Fitting a helical minibinder to a porin

The surface this binder covers is a stretch of beta strands, with a little adjoining loop, on a porin family protein from Paracoccaceae. It is largely hydrophobic, with aromatic side chains standing among glycines and alanines. The binder, 72 residues long, lays two helices across it.

Target sequence: MKKALLAGAFVLAAGAAHAGDWTGGYVGAGLGYGVVDVSNNVPGGEDYMFGLHGGYRYDFGDWVVGGELEYDWSDIDVANNTVTLDNVSRLKLNLGYDFGPGMSYLIVGAAEAYTSGLGDDSGYLYGIGAAYQVTEQWIVSGEVLQHDFDDFNASGLDVEATTVNFRASFRF

Starting binder: QREIQILVEEFLRIIIEILEPRKERLERRLEEVPPGDEGEREELEEKLRAYRGGIAMFKEILRELEEERRRQ

Here is the predicted structure of the unmutated complex.
Amino acid sequence: MKKALLAGAFVLAAGAAHAGDWTGGYVGAGLGYGVVDVSNNVPGGEDYMFGLHGGYRYDFGDWVVGGELEYDWSDIDVANNTVTLDNVSRLKLNLGYDFGPGMSYLIVGAAEAYTSGLGDDSGYLYGIGAAYQVTEQWIVSGEVLQHDFDDFNASGLDVEATTVNFRASFRF
Amino acid sequence: QREIQILVEEFLRIIIEILEPRKERLERRLEEVPPGDEGEREELEEKLRAYRGGIAMFKEILRELEEERRRQ
């Protein structure tokens, strides 16, 4: 029942998508680089992050709004290798401007960080991105995101993560 | 337009070059998982499927862009 409704929704959204119009669903993968900073002079870390994403955009002609879910894998060690950032899940809302084959957009959202050593907690994210339709079906995009996790898991530590991500998406 | 396409091709090549060794490392880690550690095995298999899919996607886009450039 629920799975059939989701499949039906994706089919309807895909039927609306076409070149020069950003409306439609998409799924993809990305490679990013994450820099994690921890408060109280606790050492941070940095490494590549790889992830998958899926979302939907609605193009009103000039303005584009969208929503996206993203899940990343990483091995960013912090706190002298006593804590590892293993995964990040993100829920994003985008507001962008359509300038034809490209668009630029603002991002706000929420993130869940999954760690070994310090547990899991939620935070907020924001940033900017740009996307370009390289073919009828393929989109590339770049994003810079800031993530803020206050008092991570009641540890008294604030955690910030900055990521730069290059992504490719298949639109349907 | 042409300049953007050339940059995208270069980024895709670099991304693939970064991901391939990491995928191979995951393949070796999966072979080292002890019998009975089903949780670790499943986690590595999930991660590896994602890497393989993403690398395949990046390669397909690169191939299509290279073909488009040859046609001008």

All structures and binding effects here are computed, not measured. Each variant is built from and compared with the reference, the best design so far. Substitutions are always in the binder.

1. Q: Would I15->V with E46->T be a predicted gain or loss for binding?

A: A gain. On helix 1, the smaller valine keeps isoleucine's contacts with target L31 and F166. On helix 2, position 46 only grazes target W73 either way, while binder M57 picks up target A29. The helices may settle more snugly, though neither substitution can be credited alone. This becomes the reference.

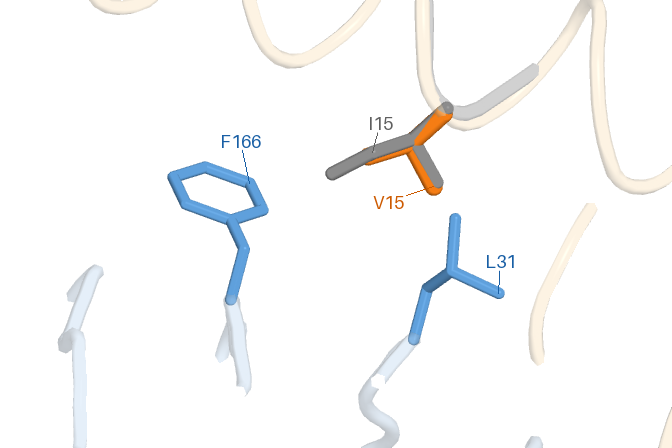
I15->V beside target L31 and F166, with the old side chain gray, the new one orange and target residues blue. Dashes in these pictures mark polar contacts in a single prediction; the text counts only contacts that most of the models share.

2. Q: Does Y51->H hurt or help predicted binding?

A: It hurts badly. Both rings rest against target F50 from helix 2, but histidine is smaller and more polar, probably a poorer partner for phenylalanine.

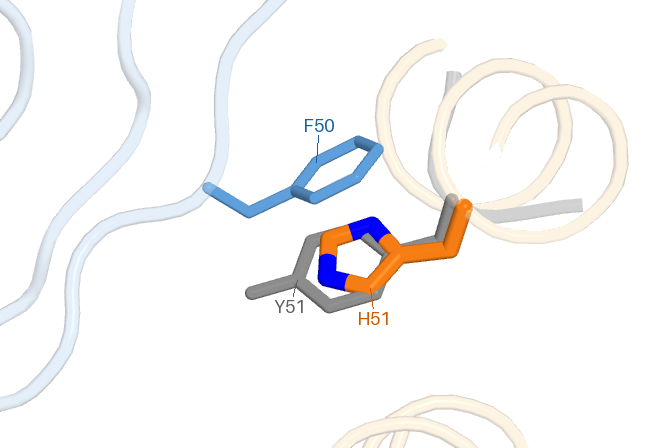
Y51->H beside target F50.

3. Q: What happens to modelled binding with Q1->F, L19->V, Y51->W and F58->V?

A: It gets much weaker, and no reliable pose emerges. In the reference, Q1 only brushes target Y132, but L19 covers target L31 and F50, Y51 meets F50, and F58 lies over target A29, G30 and A168. The valines could leave hollows and tryptophan could crowd its neighbors; the effects cannot be separated.

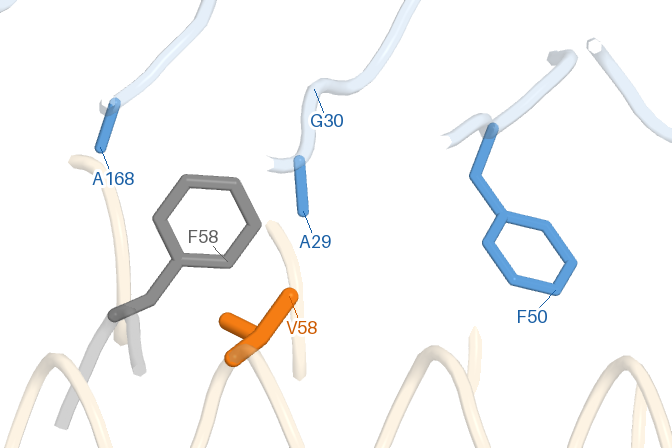
F58->V with target A29, G30, F50 and A168.

4. Q: In what direction, if any, would V8->I move predicted binding?

A: Sharply downward. Isoleucine still reaches target V134 and V140 from helix 1, but the binder shifts. One extra carbon having this effect suggests a tight fit.

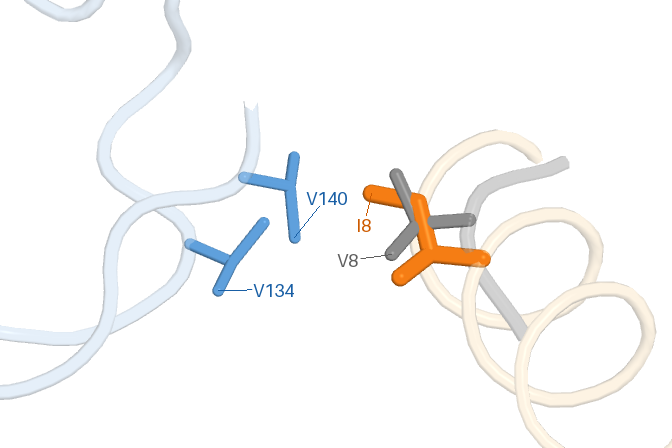
V8->I beside target V134 and V140.

5. Q: Would K47->E, F58->Y, I61->N and E68->Q add up to a predicted gain or loss?

A: A large loss, with no dependable pose. In the reference, K47 lies on target W73 and pairs with target D75, which glutamate could repel. Tyrosine and asparagine bring polar groups to greasy sites: F58's patch and I61's contact with target W138. E68 only skims target T135. No single culprit is identifiable.

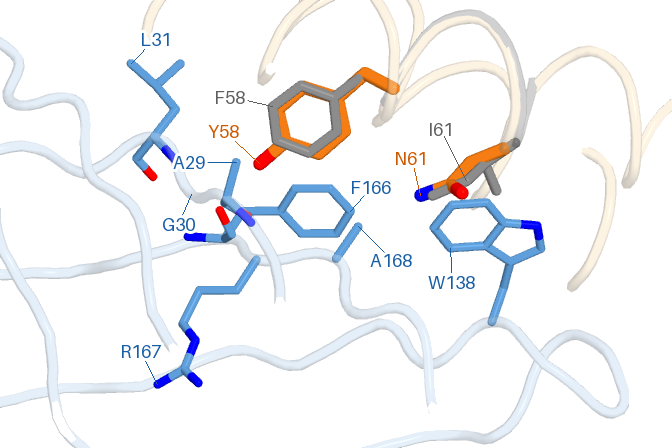
F58->Y and I61->N overlaid on the earlier pose, near target A29, G30, W138 and A168.

6. Q: Is I61->L expected to hurt or help binding?

A: It helps. Leucine keeps target W138 and adds target V134, perhaps because branching farther from the backbone lets it span both. Binder E60 also gains W138, while binder M57 lets go of target A29 and A168. This is the new reference.

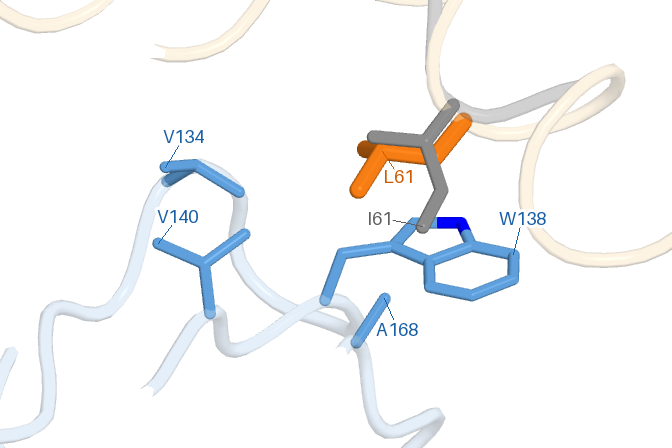
I61->L among target V134, W138, V140 and A168.

7. Q: What happens to predicted binding if we go with F11->A, R22->N, R25->E and A50->N?

A: It weakens greatly, and the placement becomes uncertain. The variant removes the F11 ring from target F166 and the R22 charge from target D47. It also puts a polar amide where binder A50 nestles against target L52 and W73. Any of these could matter; R25 has no lasting target contact to lose.

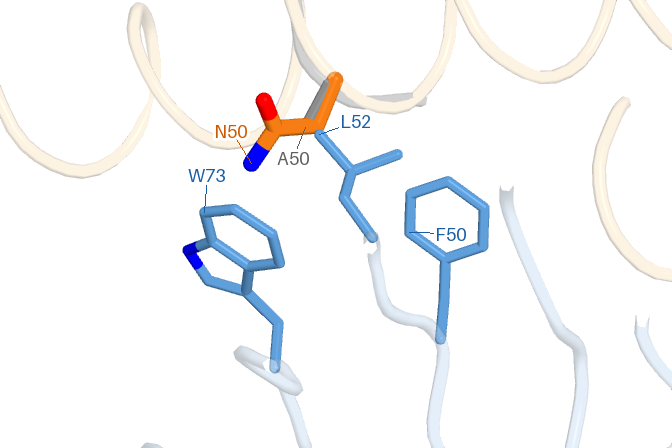
A50->N overlaid on the earlier pose, near target F50, L52 and W73.

8. Q: Which way, if any, would M57->A with E64->A move computed binding?

A: Downward. M57 lies against target G28 and W138, whereas alanine hardly reaches W138, and E64's hydrogen bond to that tryptophan disappears. Binder L65 gains target V134, but binder L61 loses it and binder E60 loses W138. The looser hold around W138 plausibly explains the drop.

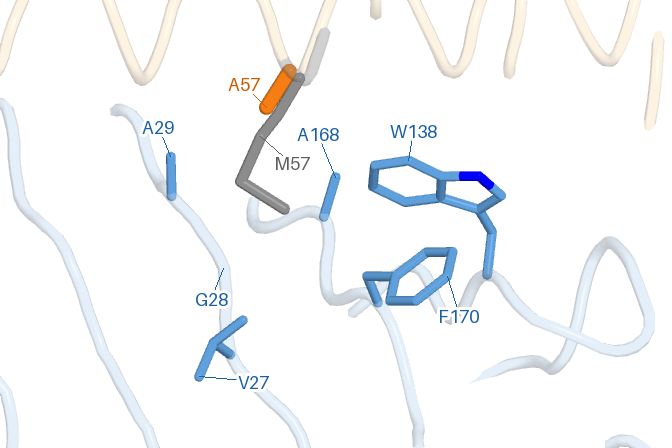
M57->A with target G28, W138 and nearby strand residues.

9. Q: Would I4->L with R22->M be a modelled gain or loss?

A: A large loss, without a trustworthy pose. I4 sits against target Y132, and leucine keeps its size while changing its shape. R22 lies along target Y48 and forms a salt bridge with target D47, which uncharged methionine cannot do.

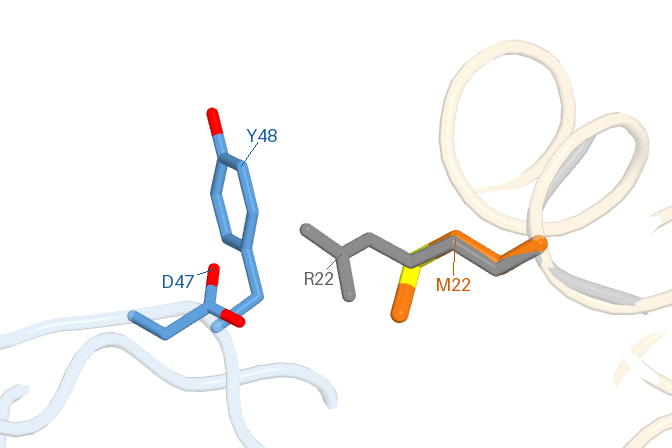
R22->M overlaid on the earlier pose, near target D47 and Y48.

10. Q: Does R22->M alone hurt or help predicted binding?

A: It hurts badly. The binder adopts a different pose, with methionine just brushing target I128 in place of D47 and Y48. This substitution could account for the previous loss by itself, suggesting that arginine helps position helix 1.

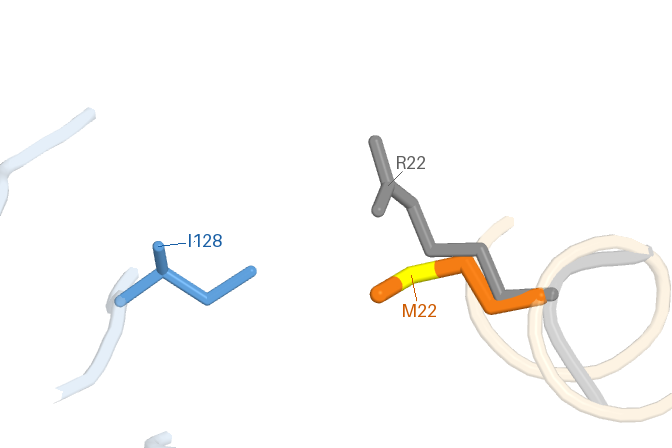
R22->M near target I128, with the old binder overlaid on the new pose.

11. Q: What happens to expected binding with I4->V, E32->N, T46->E and K47->A?

A: It improves. Valine stays on target Y132, position 32 remains without a regular contact, and the restored E46 only grazes target W73. Alanine keeps W73 but surrenders lysine's salt bridge with target D75, so that pairing appears dispensable here. The contacts do not explain the gain. All four substitutions join the reference.

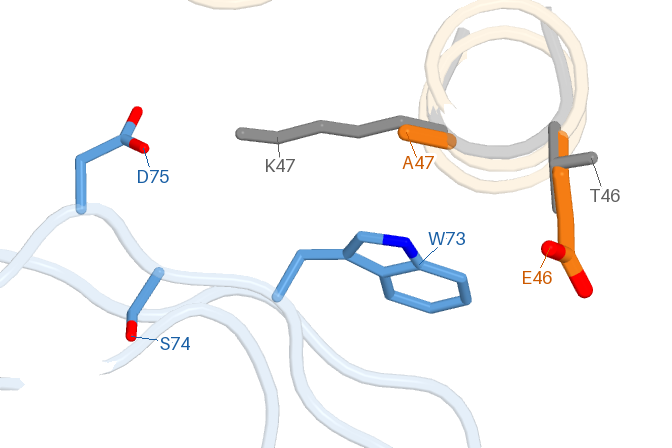
K47->A and T46->E beside target W73, S74 and D75.

12. Q: In what direction, if any, would L19->F move predicted binding?

A: Steeply downward. The ring keeps target L31 and F50 and adds G30, but binder L12 loses its contact with target F166, and binder L61 loses target V134. The extra bulk may prop the helices away from the strands.

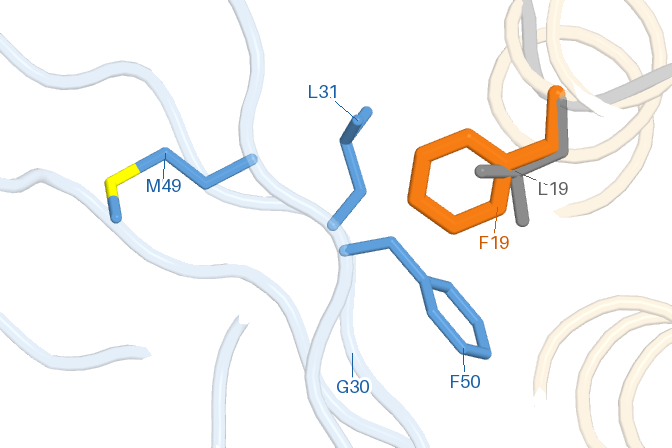
L19->F with target G30, L31, M49 and F50, the old binder overlaid on the new pose.

13. Q: Would V8->G, L19->W, A50->Q and F58->E be a computed gain or loss?

A: A large loss, with no convincing pose. Glycine removes the side chain facing target V134 and V140, while tryptophan and glutamine enlarge those facing target L31 and L52, respectively. Glutamate puts charge over nonpolar target A29, G30 and A168. Each is a plausible cause.

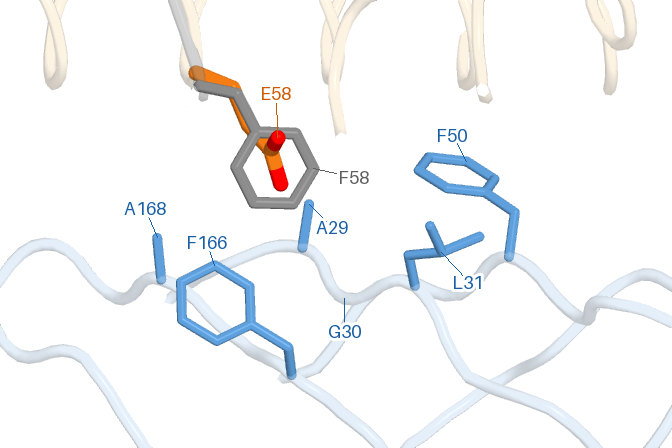
F58->E overlaid on the earlier pose, near target A29, G30 and A168.

14. Q: Do V8->L, L12->A, F58->M and E64->Q hurt or help modelled binding?

A: They hurt badly, leaving the pose unresolved. Leucine enlarges the apparently tight site by target V134 and V140, and alanine shortens the reach toward target F166. Methionine replaces the flat ring over target A29 and G30, while glutamine neutralizes a hydrogen-bond partner of target W138. The blame cannot be apportioned.

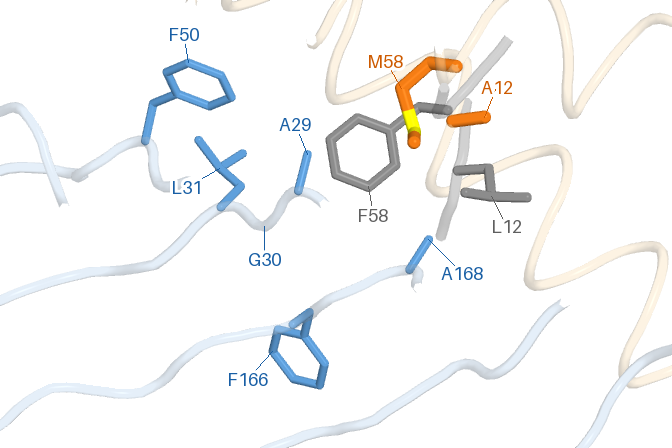
F58->M and L12->A with target A29, G30, F166 and A168.

15. Q: What happens to predicted binding if we go with V4->M?

A: Nothing really; it is roughly unchanged. Methionine meets target Y132 as valine does, suggesting that this spot near the binder's start has room to spare. The reference keeps valine.

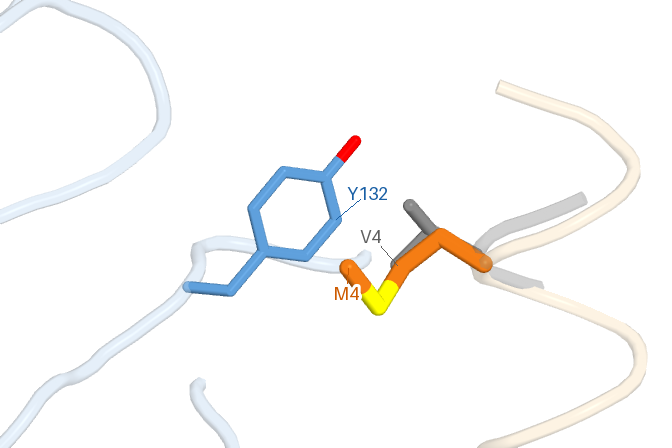
V4->M beside target Y132.

16. Q: Which way, if any, would R22->W move expected binding?

A: Far downward. Arginine's contacts with target D47 and Y48 vanish, tryptophan finds no stable partner, and the binder shifts, with L61 leaving target V134. Like methionine, tryptophan lacks the positive charge this site seems to want.

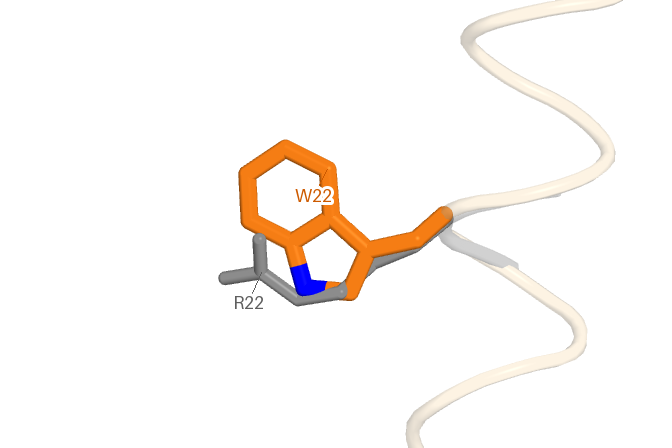
R22->W, with the old binder overlaid on the new pose and no target residue close enough to draw.

The best design is variant 11, which differs from the start by I4->V, I15->V, E32->N, K47->A and I61->L. It is predicted to bind far better, with a confidently modelled interface in which binder R29 pairs with target D75.

Final binder: QREVQILVEEFLRIVIEILEPRKERLERRLENVPPGDEGEREELEEALRAYRGGIAMFKELLRELEEERRRQ

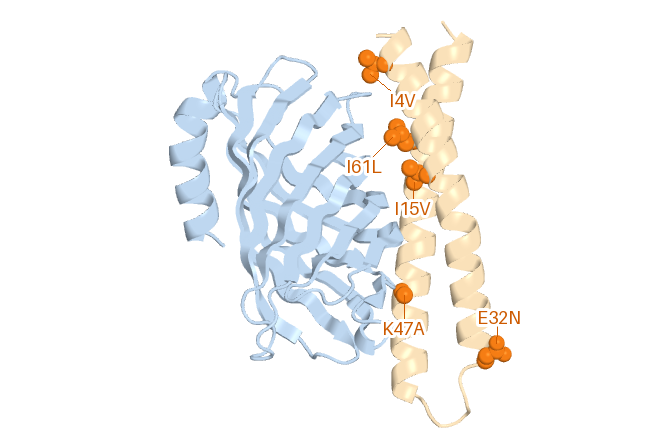
The final complex, with the target pale blue, the binder pale orange and side chains differing from the start as orange spheres.

So what does this target want? The predictions favor closely fitted hydrophobic side chains. On helix 1, that means V8 against target V134 and V140, and F11, L12, V15, I18 and L19 across target F166, L31, Y48 and F50. Position 4 accepts valine or methionine. Beside this greasy stretch, R22 supplies a positive charge for target D47.

On helix 2, they favor small A47 and A50 against target W73, and Y51 against target F50. Binder M57, L61 and the hydrogen-bonding E64 gather around target W138. F58 lies over the low patch of target A29, G30 and A168, and seems worth keeping, although it is only ever replaced alongside other substitutions.

The predictions argue against extra bulk at binder positions 8 and 19, histidine at 51, losing the charge at 22, and trimming 57 and 64 together.